The starting design is a 65-residue minibinder with two helices, set against a globin from Gammaproteobacteria.

Target sequence: MQQYGQLDSSFISAGGESGIFSLVKDFYQQMGTLEEAQLIRSMHPEDLTESINKLARFLCGWLGGPKLFREKYGSISIPRAHQHLKISVKEQDAWLLCMEKALQNTDYSTEFQQYLLRQLHVPASRCVNV

Starting binder sequence: NYYLIYTEEEVRQIFRRMMENFQDEVEDVIRNGEATEEILRELEREYRDIYRLYIRMMRQAARNQ

Predicted complex (target, then binder):
Amino acid sequence: MQQYGQLDSSFISAGGESGIFSLVKDFYQQMGTLEEAQLIRSMHPEDLTESINKLARFLCGWLGGPKLFREKYGSISIPRAHQHLKISVKEQDAWLLCMEKALQNTDYSTEFQQYLLRQLHVPASRCVNV
Amino acid sequence: NYYLIYTEEEVRQIFRRMMENFQDEVEDVIRNGEATEEILRELEREYRDIYRLYIRMMRQAARNQ
């Protein structure tokens, strides 16, 4: 079994920068279509280009690849960046559902999809504030 | 539903990722001259939250191994 999360192995397993950008584009497509995600979608601008760039660049660094978010936007505290929004467990669950659906559209193994969801659950939970 | 049971290795990986992000934040705050008392207090709060989460998750993981 490949050890995910060490050095660049998760980043490489996700298909590198291009794979992660594809995943994030699909993630935001899910956010625009799922009823469960209507509220979190409304928290984003109509044009998702910048949102896609931010999340994809963040995930590159988070998964052990280059810190592309920091390069372009500087560092971020995820909970502090979201403190102006009312984010409940429902929004956390919707966010993770969008990611789950996007992952199901990849050719990643089921094991890697589950690993990614488990790793991302924690930063998503840190955004809950109501 | 965020109440997942993780292995100790998963917890170490998550904590490593969170601490790398936190260290980058601290470095940038200092480098940019933004280290006011208010911002430093917010960084201390963030570190405490990460540490408490790490301890909670490690205790849960140890119970299941």

The binder's first helix supplies most of the interface. Near its beginning, E10 and the preceding loop residues I5 and Y6 gather around target R118. In the middle, binder I14, R17 and M18 cover a patch that includes target W62 and V122. Farther along, binder D24, E27 and D28 pair with target R70, while E25 reaches target R80. From the second helix, binder E42 and E46 also pair with target R80, and E46, I50 and L53 meet target R126.

All structures here are modeled, and every effect on binding is a prediction drawn from them, not a measurement. Each design is built on the best so far, the incumbent, and compared with it.

With E25D, predicted binding is reduced. The glutamate forms a salt bridge with target R80 and rests against target S77. Aspartate, one carbon shorter, gives up the bridge and instead meets the target loop from S75 to S77, hydrogen bonding to S77 and the backbone of I76. Binder R17, D24 and D28 also lose contacts. The new bonds apparently do not compensate for the lost reach, and the starting design remains the incumbent.

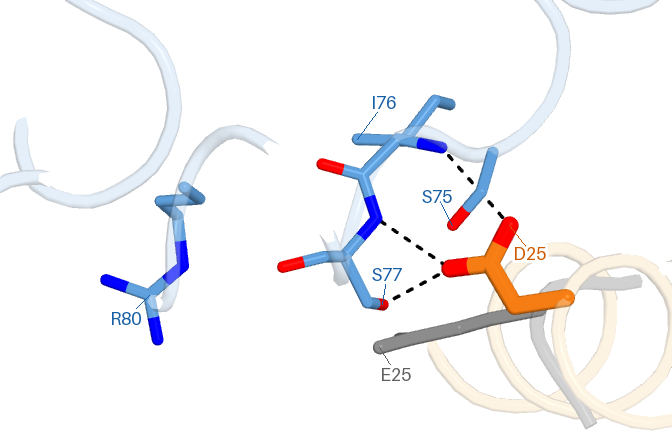
E25D with target S75, I76, S77 and R80, showing the old side chain in gray, the new one in orange and target residues in blue. In every panel, a dashed line is a polar contact in that particular model; the text goes by what most predictions agree on, which may be fewer bonds.

I14F underperforms in silico. In the first helix, isoleucine lies against target Q119 and V122; phenylalanine keeps both and adds target W62. However, binder Q13 loses its hydrogen bond to target Y115, binder M18 leaves target V122, and binder E46 loses its salt bridge to target R126. The ring may be too bulky to fit without displacing its neighbors, and I14 stays.

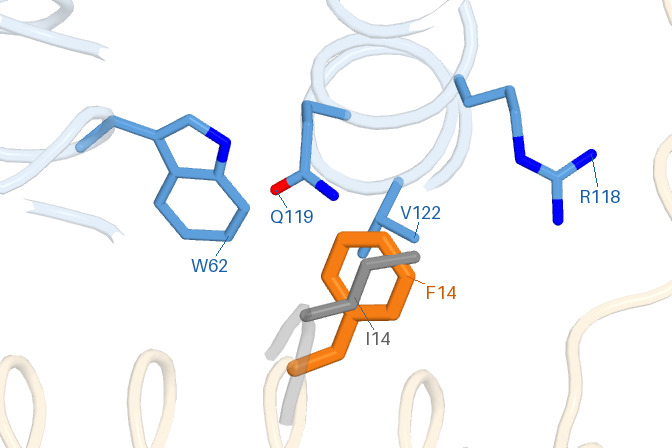
I14F with target W62, R118, Q119 and V122.

The calculation disfavors Y6H/D28E. In the binder's N-terminal loop, histidine reproduces the tyrosine's contacts with target R118, although neighboring I5 loses its backbone bond there and binder Y2 and Y3 make new contacts. In the first helix, D28 has a salt bridge to target R70 and hydrogen bonds to target S75, whereas the longer glutamate merely leans on target G74 and S75. Those lost polar bonds are a plausible cause, but the two changes are not tested separately. Neither is kept.

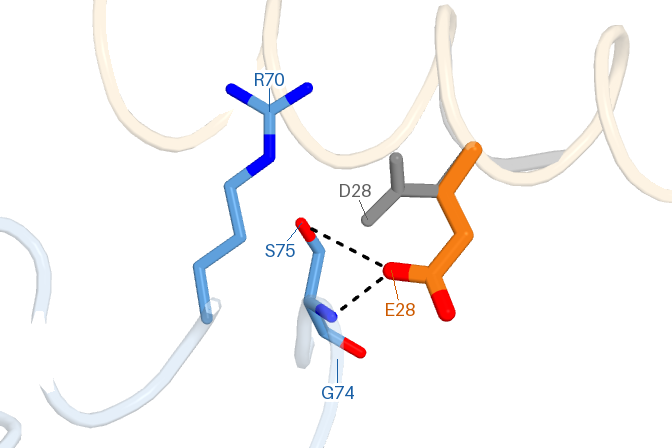
D28E with target R70, G74 and S75.

E9D/E10S, at the start of the first helix, is predicted to be harmful. Position 9 has no steady target contact with either acid. At position 10, a salt bridge to target R118 gives way to a serine that only grazes target R118 and Q119. Binder Y6 gains contact with target H121, but binder E25 loses its bridge to target R80. Removing the charge opposite R118 is a likely cost, though the pair does not isolate it, and both changes are dropped.

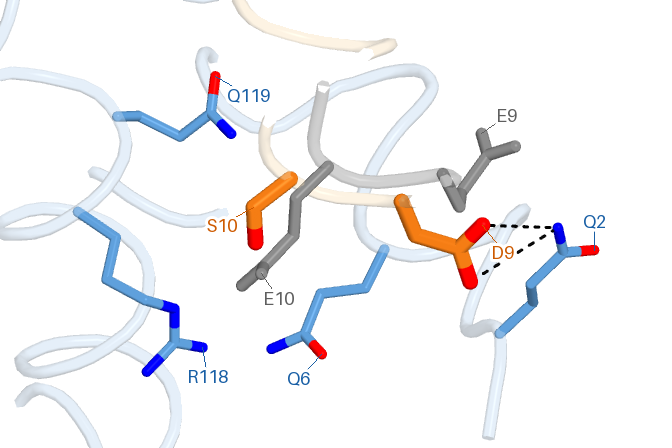
E10S and E9D with target Q2, Q6, R118 and Q119.

L4Q reduces predicted binding. This loop leucine only brushes target H121, and glutamine makes similarly faint contact with target R118, while binder Y2 gains contact with target L96. These small differences do not explain the result, and the incumbent stands.

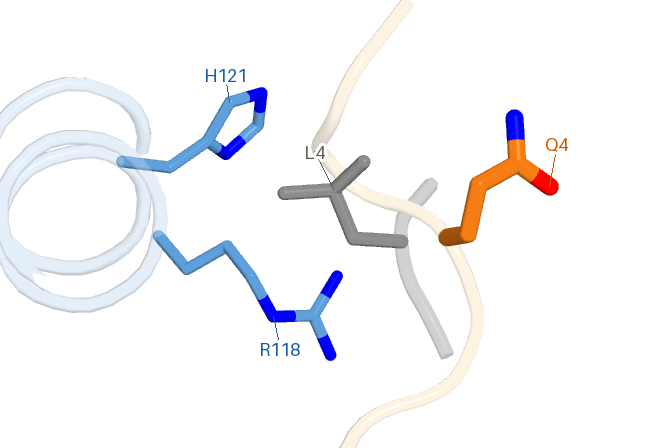
L4Q with target R118 and H121.

N1S/L4F outperforms the starting design in silico. The terminal asparagine has no steady contact, and serine just skims target D93. Phenylalanine, unlike the loosely placed leucine, settles against target L117, R118 and H121, where a flat ring can cover nonpolar surface and lie along the arginine and histidine. Binder Y2 also gains contacts with target D93, L96 and the backbone of L97. The loop appears better anchored, although credit cannot be divided between the changes here. Both enter the new incumbent.

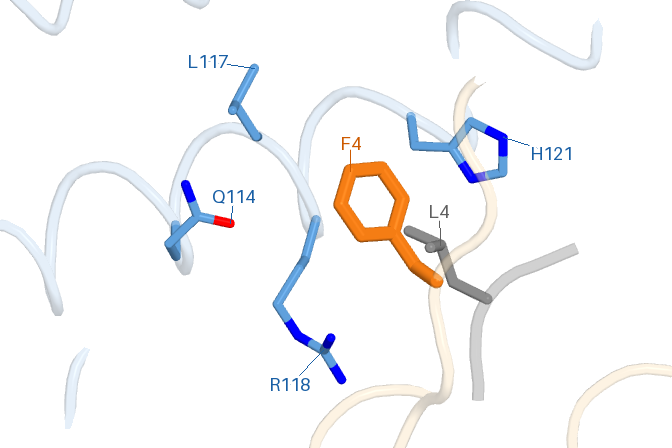
L4F with target Q114, L117, R118 and H121.

With F4T, predicted binding is sharply reduced. The small threonine keeps no steady hold on target L117, R118 or H121, and binder Y2 loses its contacts with target D93 and L97. Because S1 is still present, this design isolates position 4 and suggests that the ring both supplies contacts and positions the rest of the loop. F4 is retained.

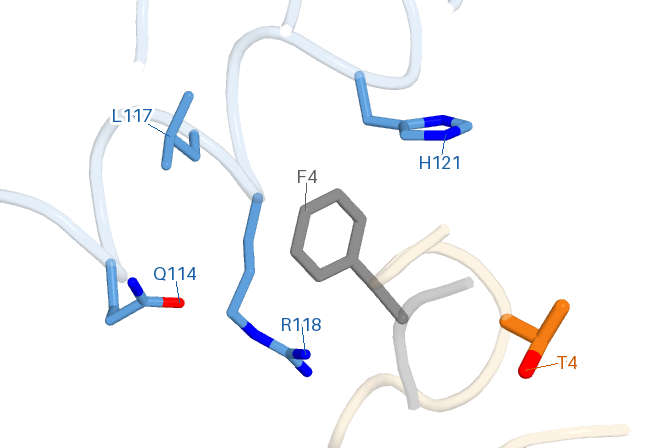
F4T with target Q114, L117, R118 and H121.

E25Q is favored by the calculation. The salt bridge to target R80 becomes a hydrogen bond, and glutamine also lies against target I76 and S77 and bonds to the I76 backbone. Binder I5 loses its backbone bond to target R118. An amide keeps glutamate's length but can donate as well as accept hydrogen bonds, which may suit this target loop better than a charge does. Q25 joins the incumbent.

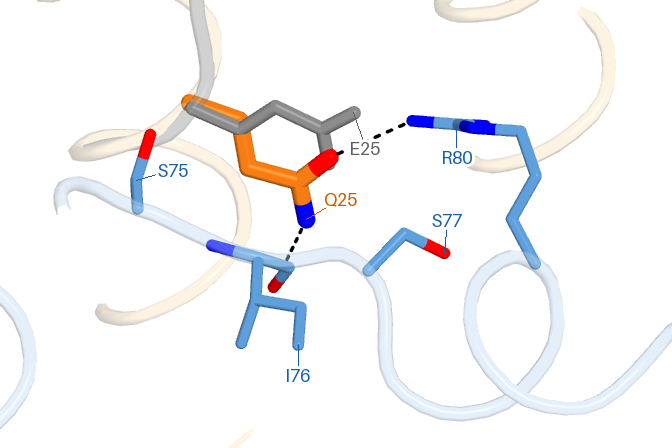
E25Q with target S75, I76, S77 and R80.

E10Q is predicted to be very harmful. Glutamine still rests against target R118, but the salt bridge is gone, and no other contact changes. With side-chain size nearly constant, the result points to the negative charge itself. The same acid-to-amide swap thus has opposite predicted effects at positions 10 and 25, and E10 stays.

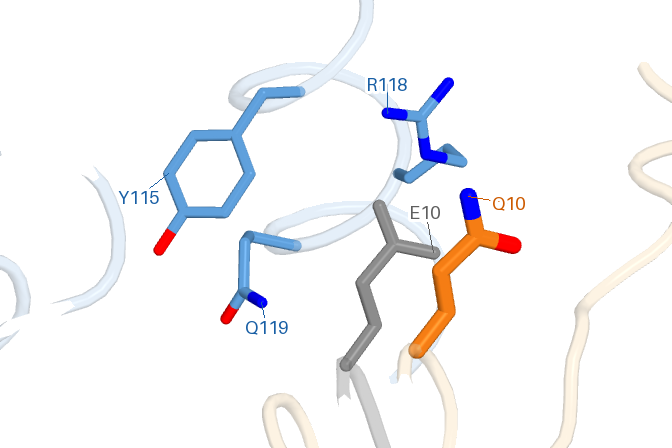
E10Q with target Y115, R118 and Q119.

E42D leaves predicted binding essentially unchanged. In the incumbent's model, this second-helix glutamate makes only glancing contact with target R80. Aspartate sits against that arginine and forms a backbone hydrogen bond with it. The added contact brings no evident advantage, so the change is not adopted.

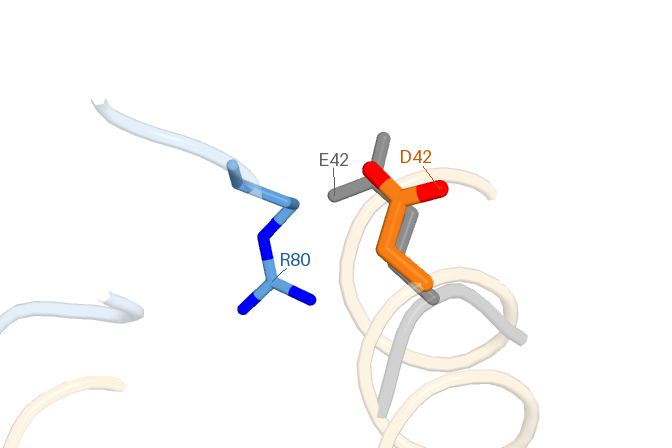
E42D with target R80.

Predicted binding is improved by N21L. Midway along the first helix, asparagine hydrogen bonds to the backbone of target I76; leucine instead nestles against target F58 and W62. Binder I14 also gains W62, and binder E10 gains target Y115, while binder R17 loses target L63 and Q119 and binder M18 loses target R126. Covering the aromatic patch with a nonpolar side chain seems to outweigh these losses. L21 is carried into the new incumbent.

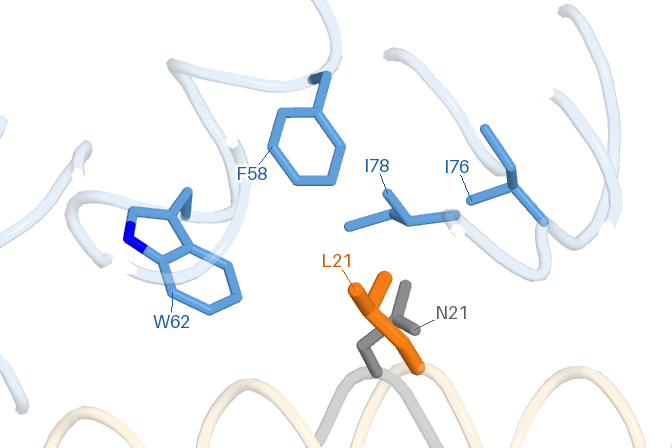
N21L with target F58, W62, I76 and I78.

E9Q is predicted to be harmless, with no clear benefit. Neither residue makes steady contact with the target. In contrast to neighboring E10, this glutamate has no salt bridge to the target to lose, which probably explains why its charge is dispensable. The incumbent keeps E9.

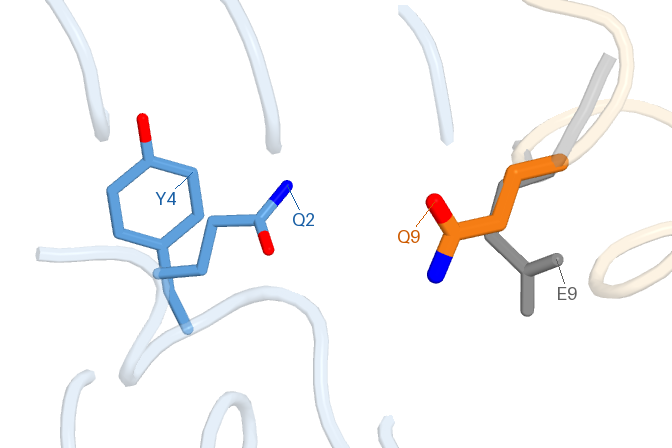
E9Q with target Q2 and Y4.

Q25V underperforms by a wide margin in silico. The incumbent's glutamine lies along target I76 and S77, but valine finds no steady contact and the binder shifts on the target. Binder I14 leaves target Q119, binder E42 loses a salt bridge to target R80, and binder E46 loses its hydrogen bond to target S77. A short, branched, nonpolar side chain seems unable to hold this part of the interface in place, and it is discarded.

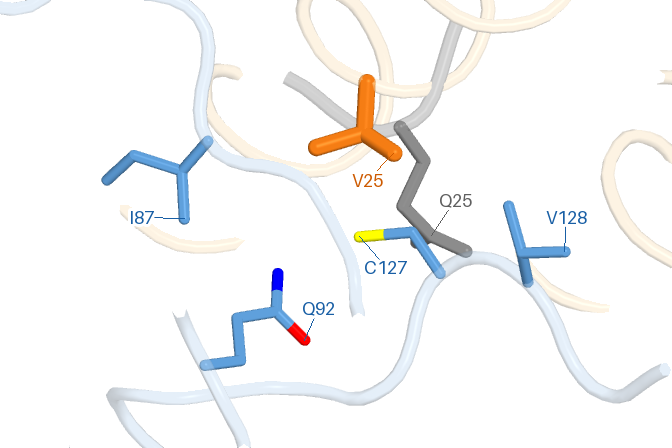
Q25V, with the old binder superimposed on the new pose and target I87, Q92, C127 and V128 drawn.

Y2W makes little difference to predicted binding. The loop tyrosine lies against target D93, L96 and L117 and hydrogen bonds to target E100 and the L97 backbone. Tryptophan covers target D93, L96, L97 and E100 and bonds to the D93 backbone. Each offers an aromatic face and a hydrogen-bond donor, so the exchange is plausibly an even one. Y2 remains.

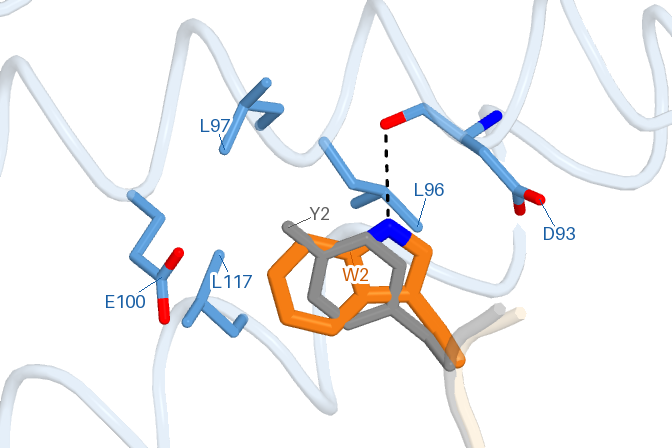
Y2W with target D93, L96, L97, E100 and L117.

F4E is disfavored by the calculation. The ring's contacts with target L117, R118 and H121 vanish, and glutamate finds no steady partner, even though R118 carries the opposite charge. Binder Y2 also loses its contacts with target D93, L97 and E100. Together with the threonine and glutamine results, this suggests that position 4 needs nonpolar bulk, and F4 stays.

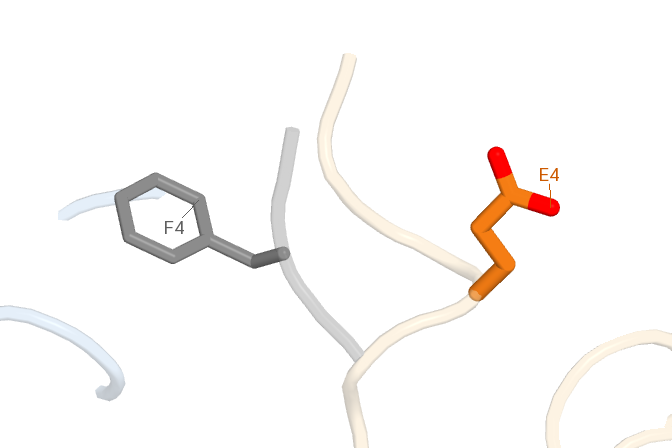
F4E, with the old binder superimposed on the new pose and no target residue near enough to be drawn.

For R16Q/Q25S, predicted binding is reduced. In the first helix, the incumbent's R16 has no steady target contact, nor does its replacement. Serine at position 25 hydrogen bonds to the backbone of target I76 but lacks glutamine's broader contact with I76 and S77, and binder E42 loses its bridge to target R80. The shorter side chain is the likelier cause, though R16Q cannot be excluded. Neither change is adopted.

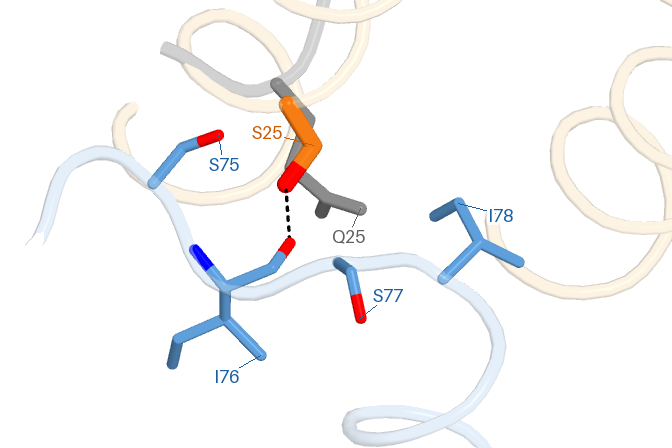
Q25S with target S75, I76, S77 and I78.

E42D, now in an incumbent that carries L21, again leaves predicted binding about the same. Here glutamate has a salt bridge to target R80 and aspartate only brushes it, roughly the reverse of the earlier comparison. The exact geometry of this pairing appears to matter little, and E42 is kept.

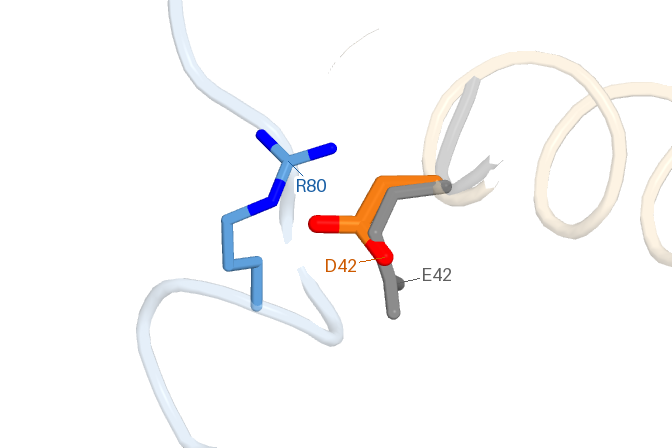
E42D with target R80.

Q25I is predicted to be strongly harmful. Isoleucine keeps contact with target I76 but trades S77 for I78. Binder E46 likewise moves against target I78 and loses its hydrogen bond to S77, while binder D28 gains contact with target S75. As with valine, a nonpolar side chain branched near the backbone seems to disturb the polar arrangement around target S77, even though it finds hydrophobic partners here. Q25 stays.

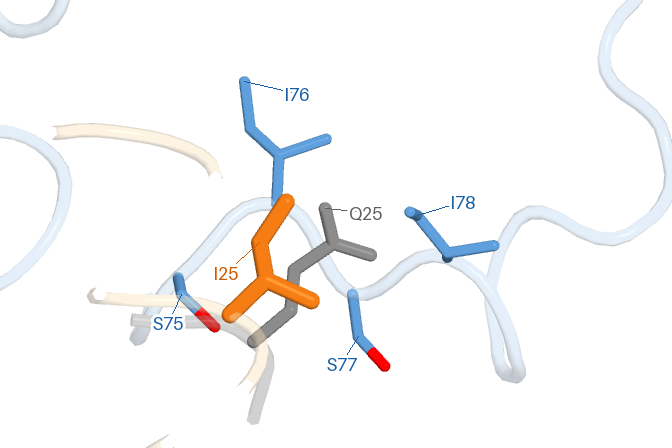
Q25I with target S75, I76, S77 and I78.

R17L/E42W greatly underperforms in silico. In the incumbent, R17 lies against target W62 and hydrogen bonds to its backbone, while E42 pairs with target R80. Neither leucine nor tryptophan can reproduce those polar interactions. The calculation yields no reliable placement for this binder, so new contacts cannot be described, nor the loss assigned to either change. Both are rejected.

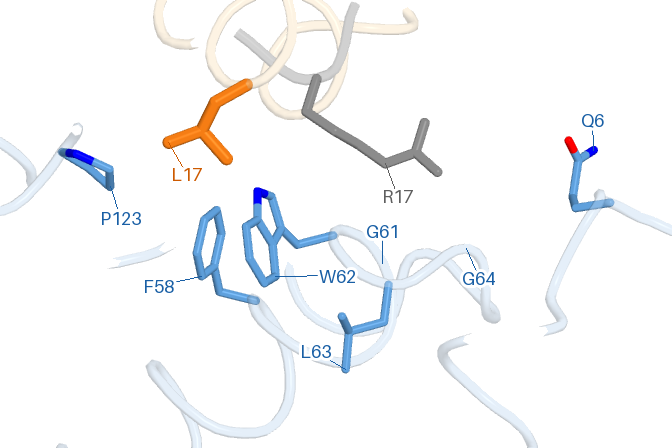
R17L with target Q6, F58, G61, W62, L63, G64 and P123.

The best design overall carries N1S/L4F/N21L/E25Q. Its predicted binding is greatly improved over the start, and its interface is modeled with confidence.

Final binder sequence: SYYFIYTEEEVRQIFRRMMELFQDQVEDVIRNGEATEEILRELEREYRDIYRLYIRMMRQAARNQ

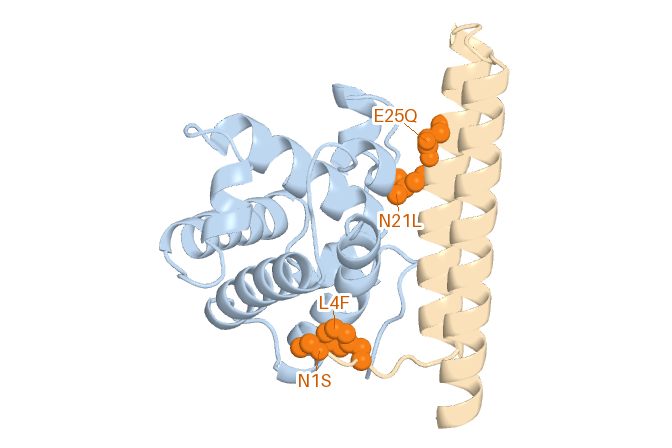
The final complex, with the target in pale blue, the binder in pale orange and side chains that differ from the start as orange spheres.

The predictions favor a binder that anchors its N-terminal loop with aromatic residues: phenylalanine at position 4 against target L117, R118 and H121, and tyrosine or tryptophan at position 2 near target D93 and L96. In the first helix, they favor a negative charge at position 10 opposite target R118, leucine at 21 against target F58 and W62, and isoleucine over the bulkier phenylalanine at 14. At position 25, beside target I76 and S77, the long, neutral, polar glutamine does best of the residues tried.

The modeled interface also uses binder R17 and M18 against target W62, acids at binder positions 24, 27 and 28 around target R70, and binder E46 at target S77 and R126, though none of these is tested alone. Binder position 9 tolerates loss of its charge, and position 42 accepts either acid. The changes the predictions argue against are small or polar side chains at position 4, removal of the charge at 10, extra bulk at 14, and short or branched nonpolar side chains at 25.